Designing a minibinder against a SnoaL-like protein

The target is a SnoaL-like domain-containing protein from Flavobacteriia.

Target sequence: MRKIGFLFHVFFFCFATFAQNEKDVEALNLLMDKWHKDATQAKFEDYFGATTDGFIFYGTAPAEKWDKKSFQTFSKPYFDSLKTWRFTPTNRVWNFSKNGKTAWFDEDLQTWMLDCRGTGVCEKSHGVWKLSYYNLNVVIENEKIQEFIKLRKY

Starting minibinder: SLSDYEIEGLEWIDLMAIDKAEEDTPEELEKLIKDLKKGNEDGKYTKIIKILEKILKAKKEAEQ

Here is the predicted structure of the unmutated complex.
């Protein structure tokens, strides 16, 4: 009796944990897909509304390190003029902290710069996931590395 | 056609706007230039505005 009840208890907890992780991944994918779509559709308030107050964006150049306010200020004319970007994400992979309130991810992006990698961190507060960090990187295939080295010139 | 000097210091969003400008109508490009000028009190958009104005001039000349 007790061994059978223990086995049911362990199975029930594993199922409940799996269902919660699946719901969080679903919510996080919707968040991130909408965030990219809001950029494409020039929805400034929705785009930044998906982010925490401490949001940080790293662009592709070494000095492109924006906090939320500076990124809002810099990007605003481009949003107002509908001259925004279209990033198409694929192959997004999620990882969770032990308490389940922090999630980090990597994604492949198709962009006007061609292949990029997006990496980010999301935080859950009051039941709502928001993006707190995004890093946009151009990636270079191994067979093109020697050409890229020549491009950087000494 | 742009020199390293002309693009030095531009951000990736500025470069994206230059890339898109080939397909922009003159009206769309005029709106972007106006909005950039509106926010340009510290001069951060001066380079991108000059580049976009060159592209706009070329587009208007090609329509003739």
């Amino acid at each position: 009796m007790r061994k059978i009840g223990f086995l049911f208890h362990v199975f029930f907890f594993c199922f409940a944990t799996f269902a919660q992780n699946e719901k969080d991944v679903e919510a996080l994918n919707l968040l991130m897909d909408k965030w990219h779509k809001d950029a494409t559709q020039a929805k400034f308030e929705d785009y930044f509304g998906a982010t925490t107050d401490g949001f940080i964006f790293y662009g592709t150049a070494p000095a492109e390190k924006w906090d939320k306010k500076s990124f809002q200020t810099f990007s605003k004319p481009y949003f107002d003029s509908l001259k925004t970007w279209r990033f198409t994400p694929t192959n997004r992979v999620w990882n969770f902290s032990k308490n389940g309130k922090t999630a980090w991810f990597d994604e492949d992006l198709q962009t006007w710069m061609l292949d990029c990698r997006g990496t980010g961190v999301c935080e859950k507060s009051h039941g709502v996931w928001k993006l707190s960090y995004y890093n946009l990187n151009v990636v270079i295939e191994n067979e093109k590395i020697q050409e890229f080295i020549k491009l950087r010139k000494y | 056609s742009l020199s390293d000097y002309e693009i030095e210091g531009l951000e990736w969003i500025d470069l994206m706007a230059i890339d898109k400008a080939e397909e922009d109508t003159p009206e769309e490009l005029e709106k972007l230039i106006k909005d950039l000028k509106k926010g340009n009190e510290d001069g951060k958009y001066t380079k991108i505005i000059k580049i976009l104005e060159k592209i706009l001039k070329a587009k208007k000349e090609a329509e003739q």

All structures and outcomes here come from computation, not from experiment.

The first mutant changes the binder's Ile13 to Arg and Glu28 to Ala. Ile13, in helix 1, packs against the target's Phe71, Phe74, Tyr78 and Trp85, while Glu28, in helix 2, has no steady contact. The sequence containing both is predicted to bind far more loosely, with no reliable pose. Burying a charge among aromatic rings is the likely problem, though neither change is tested alone.

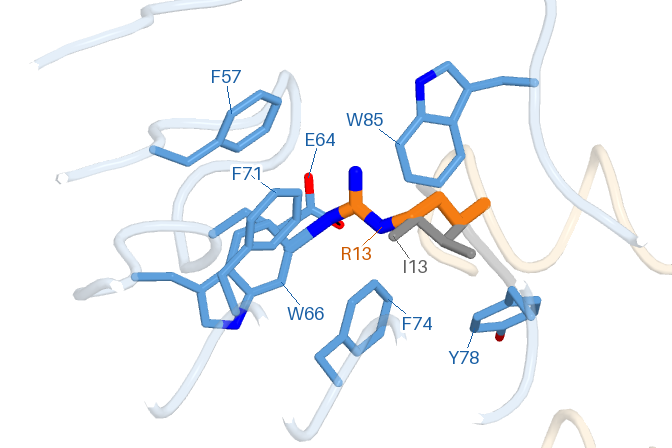
Ile13 to Arg near the target's Phe71, Phe74, Tyr78 and Trp85, with the old side chain gray, the new one orange and target residues blue. Dashes in these pictures mark polar contacts in a single prediction; only those that persist from model to model count as bonds in the text.

Next comes Met16 to Ile. This helix 1 methionine lies against the target's Lys83, Thr84, Trp85 and Trp112. Predicted affinity comes out far behind the starting design, and the binding position becomes uncertain. A short, branched side chain probably cannot follow this surface as flexible methionine does.

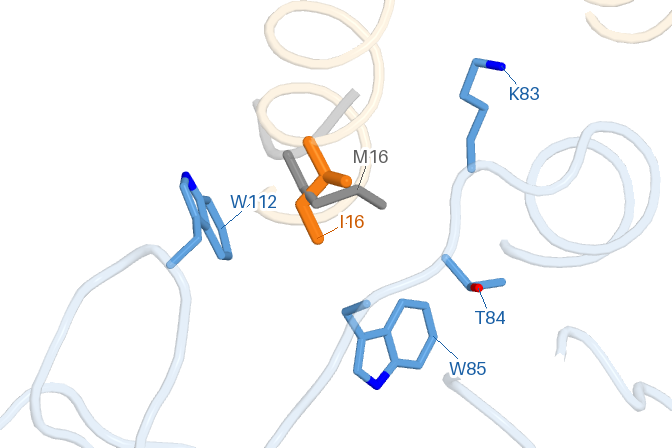
Met16 to Ile beside the target's Lys83, Thr84, Trp85 and Trp112.

Its neighbor Ala17, which only grazes the target's Tyr78, changes to Leu. This variant should bind much less tightly, according to the prediction. No dependable complex forms, suggesting little room for a larger side chain.

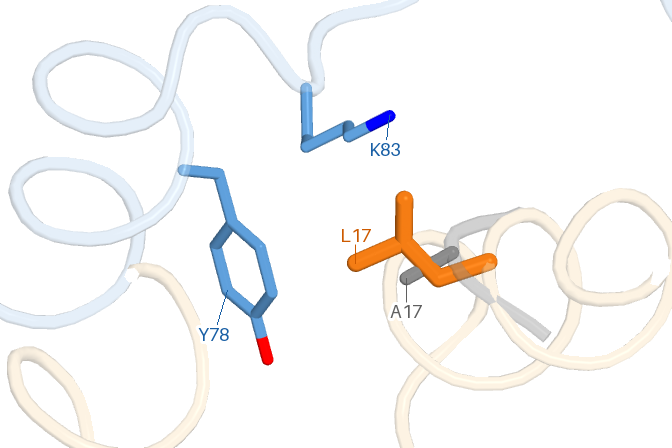
Ala17 to Leu near the target's Tyr78 and Lys83.

Met16 to Asn revisits the contact with the target's Lys83, Thr84, Trp85 and Trp112. The sequence containing Asn16 is expected to bind far more loosely and has no settled pose. Asparagine is polar and, like isoleucine, shorter than methionine, so reach may matter as well as hydrophobicity.

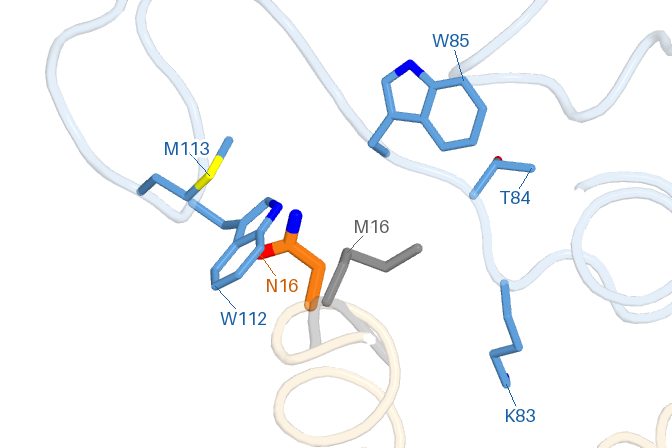
Met16 to Asn, overlaid on the parent's pose, near the target's Thr84, Trp85 and Trp112.

Asp14, in helix 1, hydrogen bonds to the target's Tyr78 and now changes to Asn. Computed affinity falls behind. The hydrogen bond survives, but the binder's Asp19 leaves the target's Trp112, and its Glu11 is no longer close to the target's like-charged Glu64. A charged carboxylate may be a better partner for the tyrosine hydroxyl than a neutral amide.

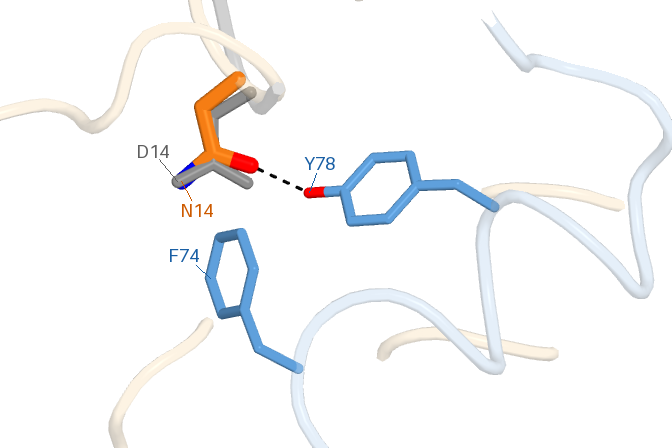
Asp14 to Asn beside the target's Phe74 and Tyr78.

Asp14 to Gln alters the same partner of the target's Tyr78. The model says this variant should bind much less tightly, and cannot place it with confidence. Losing the charge while adding length probably spoils the hydrogen bond's geometry.

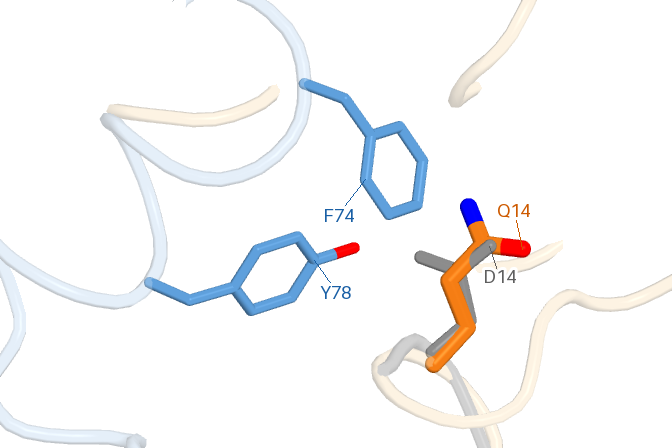
Asp14 to Gln beside the target's Phe74 and Tyr78.

Leu15, a helix 1 residue resting on the target's Trp112, changes to Lys. The sequence containing Lys15 is predicted to bind far more loosely. No clear pose emerges, plausibly because a charged side chain covers the indole ring less well than leucine.

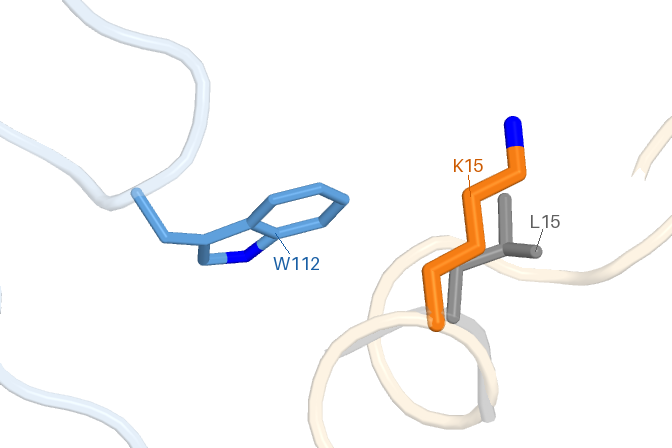
Leu15 to Lys next to the target's Trp112.

Over in helix 3, Tyr45 changes to His. The tyrosine hydrogen bonds to the target's backbone at Thr73 and Phe74 and packs against Phe74 and Pro77. Predicted affinity comes out ahead, and this mutant becomes the parent sequence. His45 keeps only the Phe74 packing, while the binder's Trp12 gains the target's Met113. The smaller ring may let the binder settle differently, but the contacts do not clearly explain the gain.

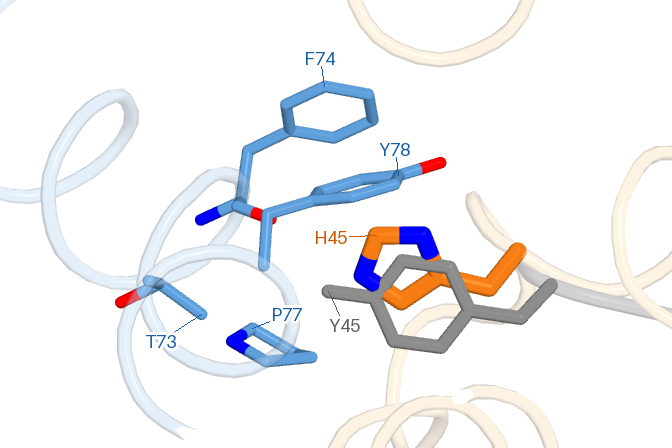
Tyr45 to His near the target's Thr73, Phe74 and Pro77.

Ala17 to Glu replaces the methyl group that brushes the target's Tyr78. By prediction, it should bind less tightly than the parent sequence. Glu17 packs on Tyr78 and the binder's Glu28 reaches the target's Lys83, but the binder's Trp12, Ile13 and Leu32 lose the target's Met113, Phe71 and Lys83, respectively. As with leucine, extra bulk seems to disturb the fit.

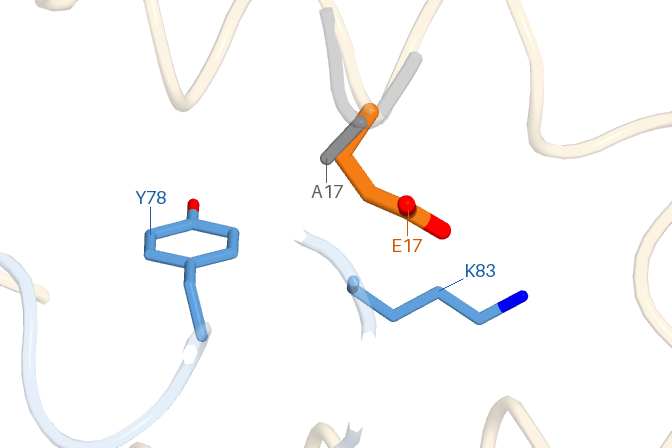
Ala17 to Glu near the target's Tyr78 and Lys83.

Asp19, which sits in helix 1 against the target's Trp112, changes to Ile. The sequence containing Ile19 is predicted to bind more tightly and becomes the parent sequence. Ile19 keeps that contact, the binder's Trp12 trades the target's Met113 for Trp112, and its Asp14 now touches the target's Phe74. A hydrocarbon likely suits the tryptophan better than a carboxylate, which prefers water.

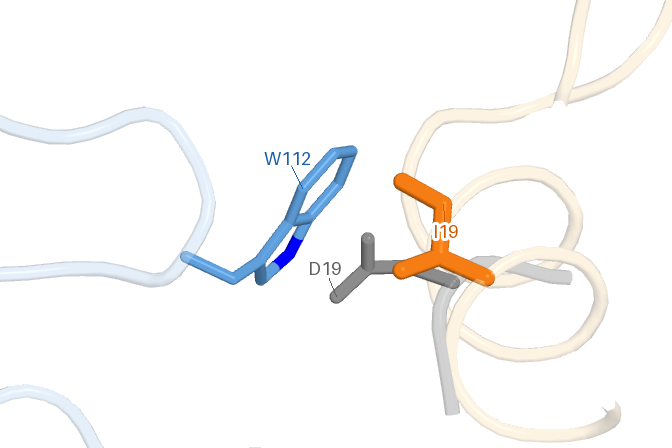
Asp19 to Ile next to the target's Trp112.

Asp14 to Phe replaces a residue that both touches the target's Phe74 and hydrogen bonds to its Tyr78. Modelled affinity lands far behind the parent sequence, without a trustworthy pose. Phenylalanine cannot make the hydrogen bond and is probably too large here.

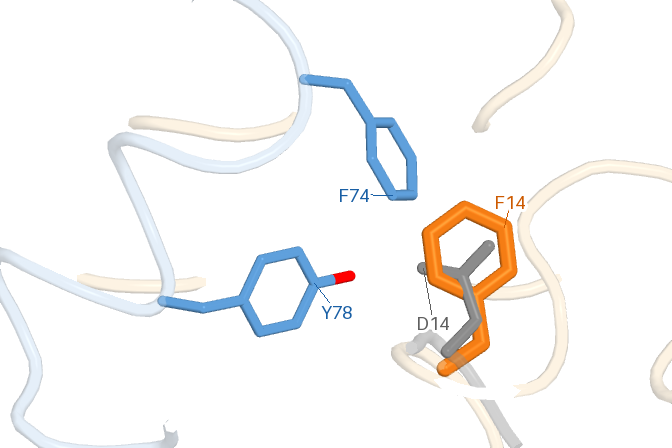
Asp14 to Phe beside the target's Phe74 and Tyr78.

The next mutant pairs Glu28 to Tyr with Leu32 to His, both in helix 2. In the parent sequence, Glu28 forms a salt bridge with the target's Lys83, and Leu32 packs against its Tyr78, Ser81 and Lys83. The variant should bind much less tightly, the model predicts. Tyr28 packs on Lys83 and hydrogen bonds to the Ser81 backbone, His32 keeps leucine's partners, and the binder's Asp14 loses the target's Phe74. The missing salt bridge, the more polar residue at 32, or both could be responsible.

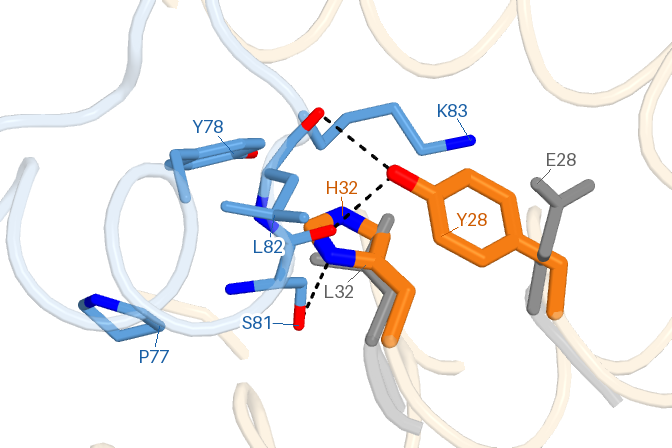
Leu32 to His and Glu28 to Tyr near the target's Tyr78, Ser81 and Lys83.

Leu32 to Tyr changes the contact with the target's Tyr78, Ser81 and Lys83 on its own. The sequence containing Tyr32 is expected to bind far more loosely, and its placement is unresolved. The site may have no room or partner for the hydroxyl at the ring's tip.

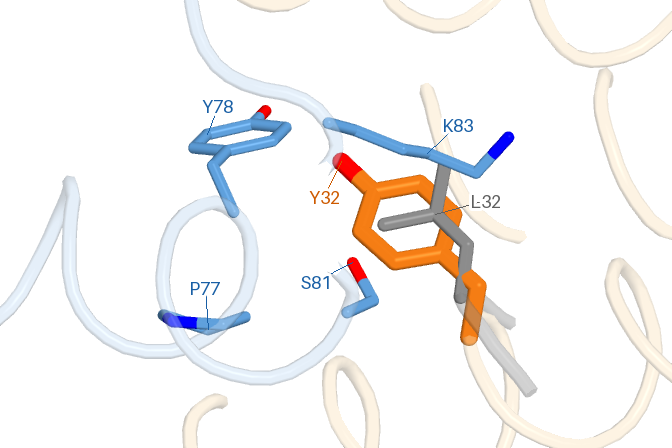
Leu32 to Tyr near the target's Tyr78, Ser81 and Lys83.

Glu11 to Thr now arrives together with Leu32 to Phe. Glu11, in the loop before helix 1, packs against the target's Trp66, Phe74 and like-charged Glu64, while Leu32 meets its Tyr78, Ser81 and Lys83. Predicted affinity comes out ahead, making this the parent sequence. Both new residues keep those partners. The binder's Lys44 gains the target's Phe74 as Asp14 loses it, and its Trp12 swaps packing on the target's Glu64 and Trp112 for Met113. Threonine removes a likely repulsion and phenylalanine offers a broad nonpolar face, but the credit cannot be divided.

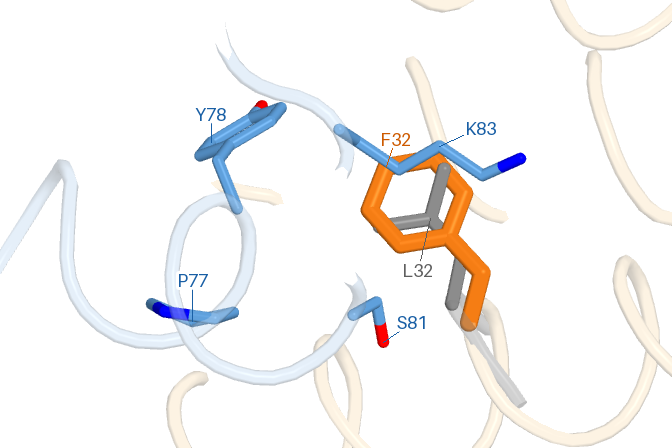
Leu32 to Phe near the target's Tyr78, Ser81 and Lys83.

Asp14 to Tyr again replaces the hydrogen bond partner of the target's Tyr78. This variant should bind much less tightly than the parent sequence in the model. Tyr14 packs against the target's Phe74 and Tyr78 without that bond. The binder's Thr11 and Trp12 gain hydrogen bonds to the target's Glu64, and its Lys20 reaches the target's Lys83. However, Thr11 loses the target's Trp66 and Phe74, and the binder's Met16 loses the target's Thr84. The large ring probably shifts helix 1.

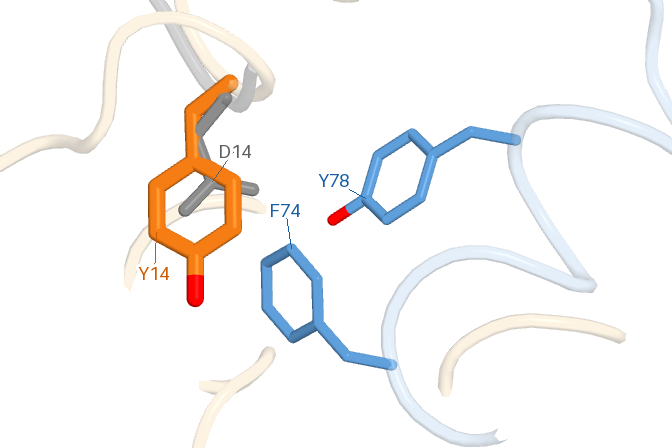
Asp14 to Tyr beside the target's Phe74 and Tyr78.

Another mutant combines Thr11 to Gln with Phe32 back to Leu. Thr11 touches the target's Glu64, Trp66 and Phe74, and Phe32 its Tyr78, Ser81 and Lys83. The sequence containing both is predicted to bind more loosely. Both positions keep their partners, and the binder's Trp12 exchanges the target's Met113 for Glu64, Trp66 and Trp112. The binder's Lys44 loses its packing on the target's Phe74, and His45 its hydrogen bond to that residue's backbone. A neutral residue at 11 appears insufficient, though threonine, phenylalanine or both could be what is missed.

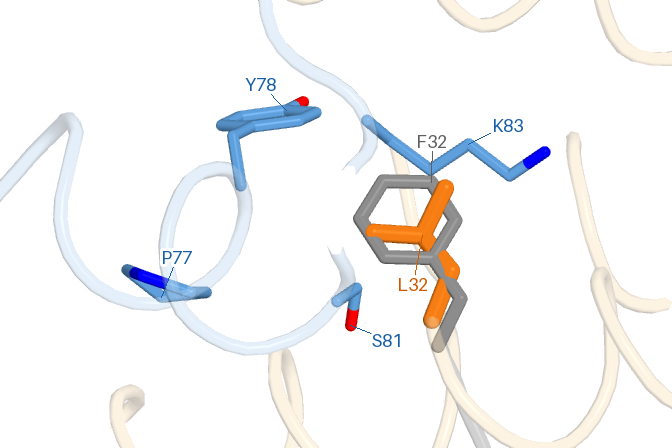
Phe32 to Leu near the target's Tyr78, Ser81 and Lys83.

The best design carries Glu11 to Thr, Asp19 to Ile, Leu32 to Phe and Tyr45 to His. It has a confidently modelled interface and is predicted to bind far more tightly than the start.

Final sequence: SLSDYEIEGLTWIDLMAIIKAEEDTPEELEKFIKDLKKGNEDGKHTKIIKILEKILKAKKEAEQ

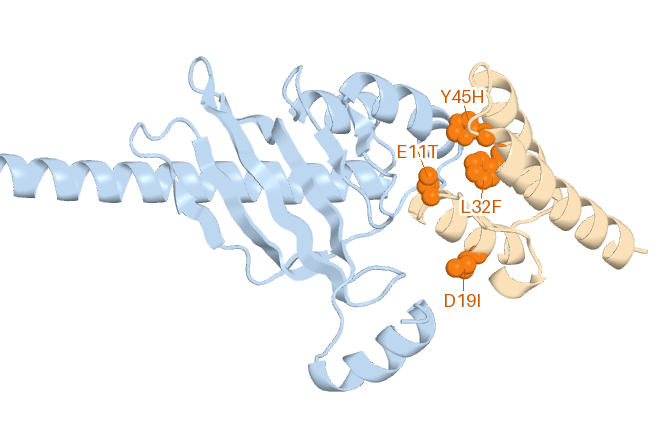
The final complex, with the target pale blue, the binder pale orange and the changed side chains as orange spheres.

The predictions favor a binder that covers this target's aromatic residues with well-fitting nonpolar side chains. In helix 1, Trp12, never varied, packs against the target's Phe57, Trp85, Phe87, Met113 and Leu136, and Ile13 fills the neighboring aromatic cluster. The binder's Leu15, long and flexible Met16, and Ile19 share the target's Trp112. Near the target's Tyr78, the predictions prefer a short, charged Asp at 14 and a small Ala at 17. They also favor Thr11 and Phe32 as a pair, and His over Tyr at 45.

They argue against lysine at 15, aspartate at 19, shorter side chains at 16, amides or rings at 14, extra bulk at 17 and tyrosine at 32. Arginine at 13 and histidine at 32 also look risky, although each appears only alongside a second change.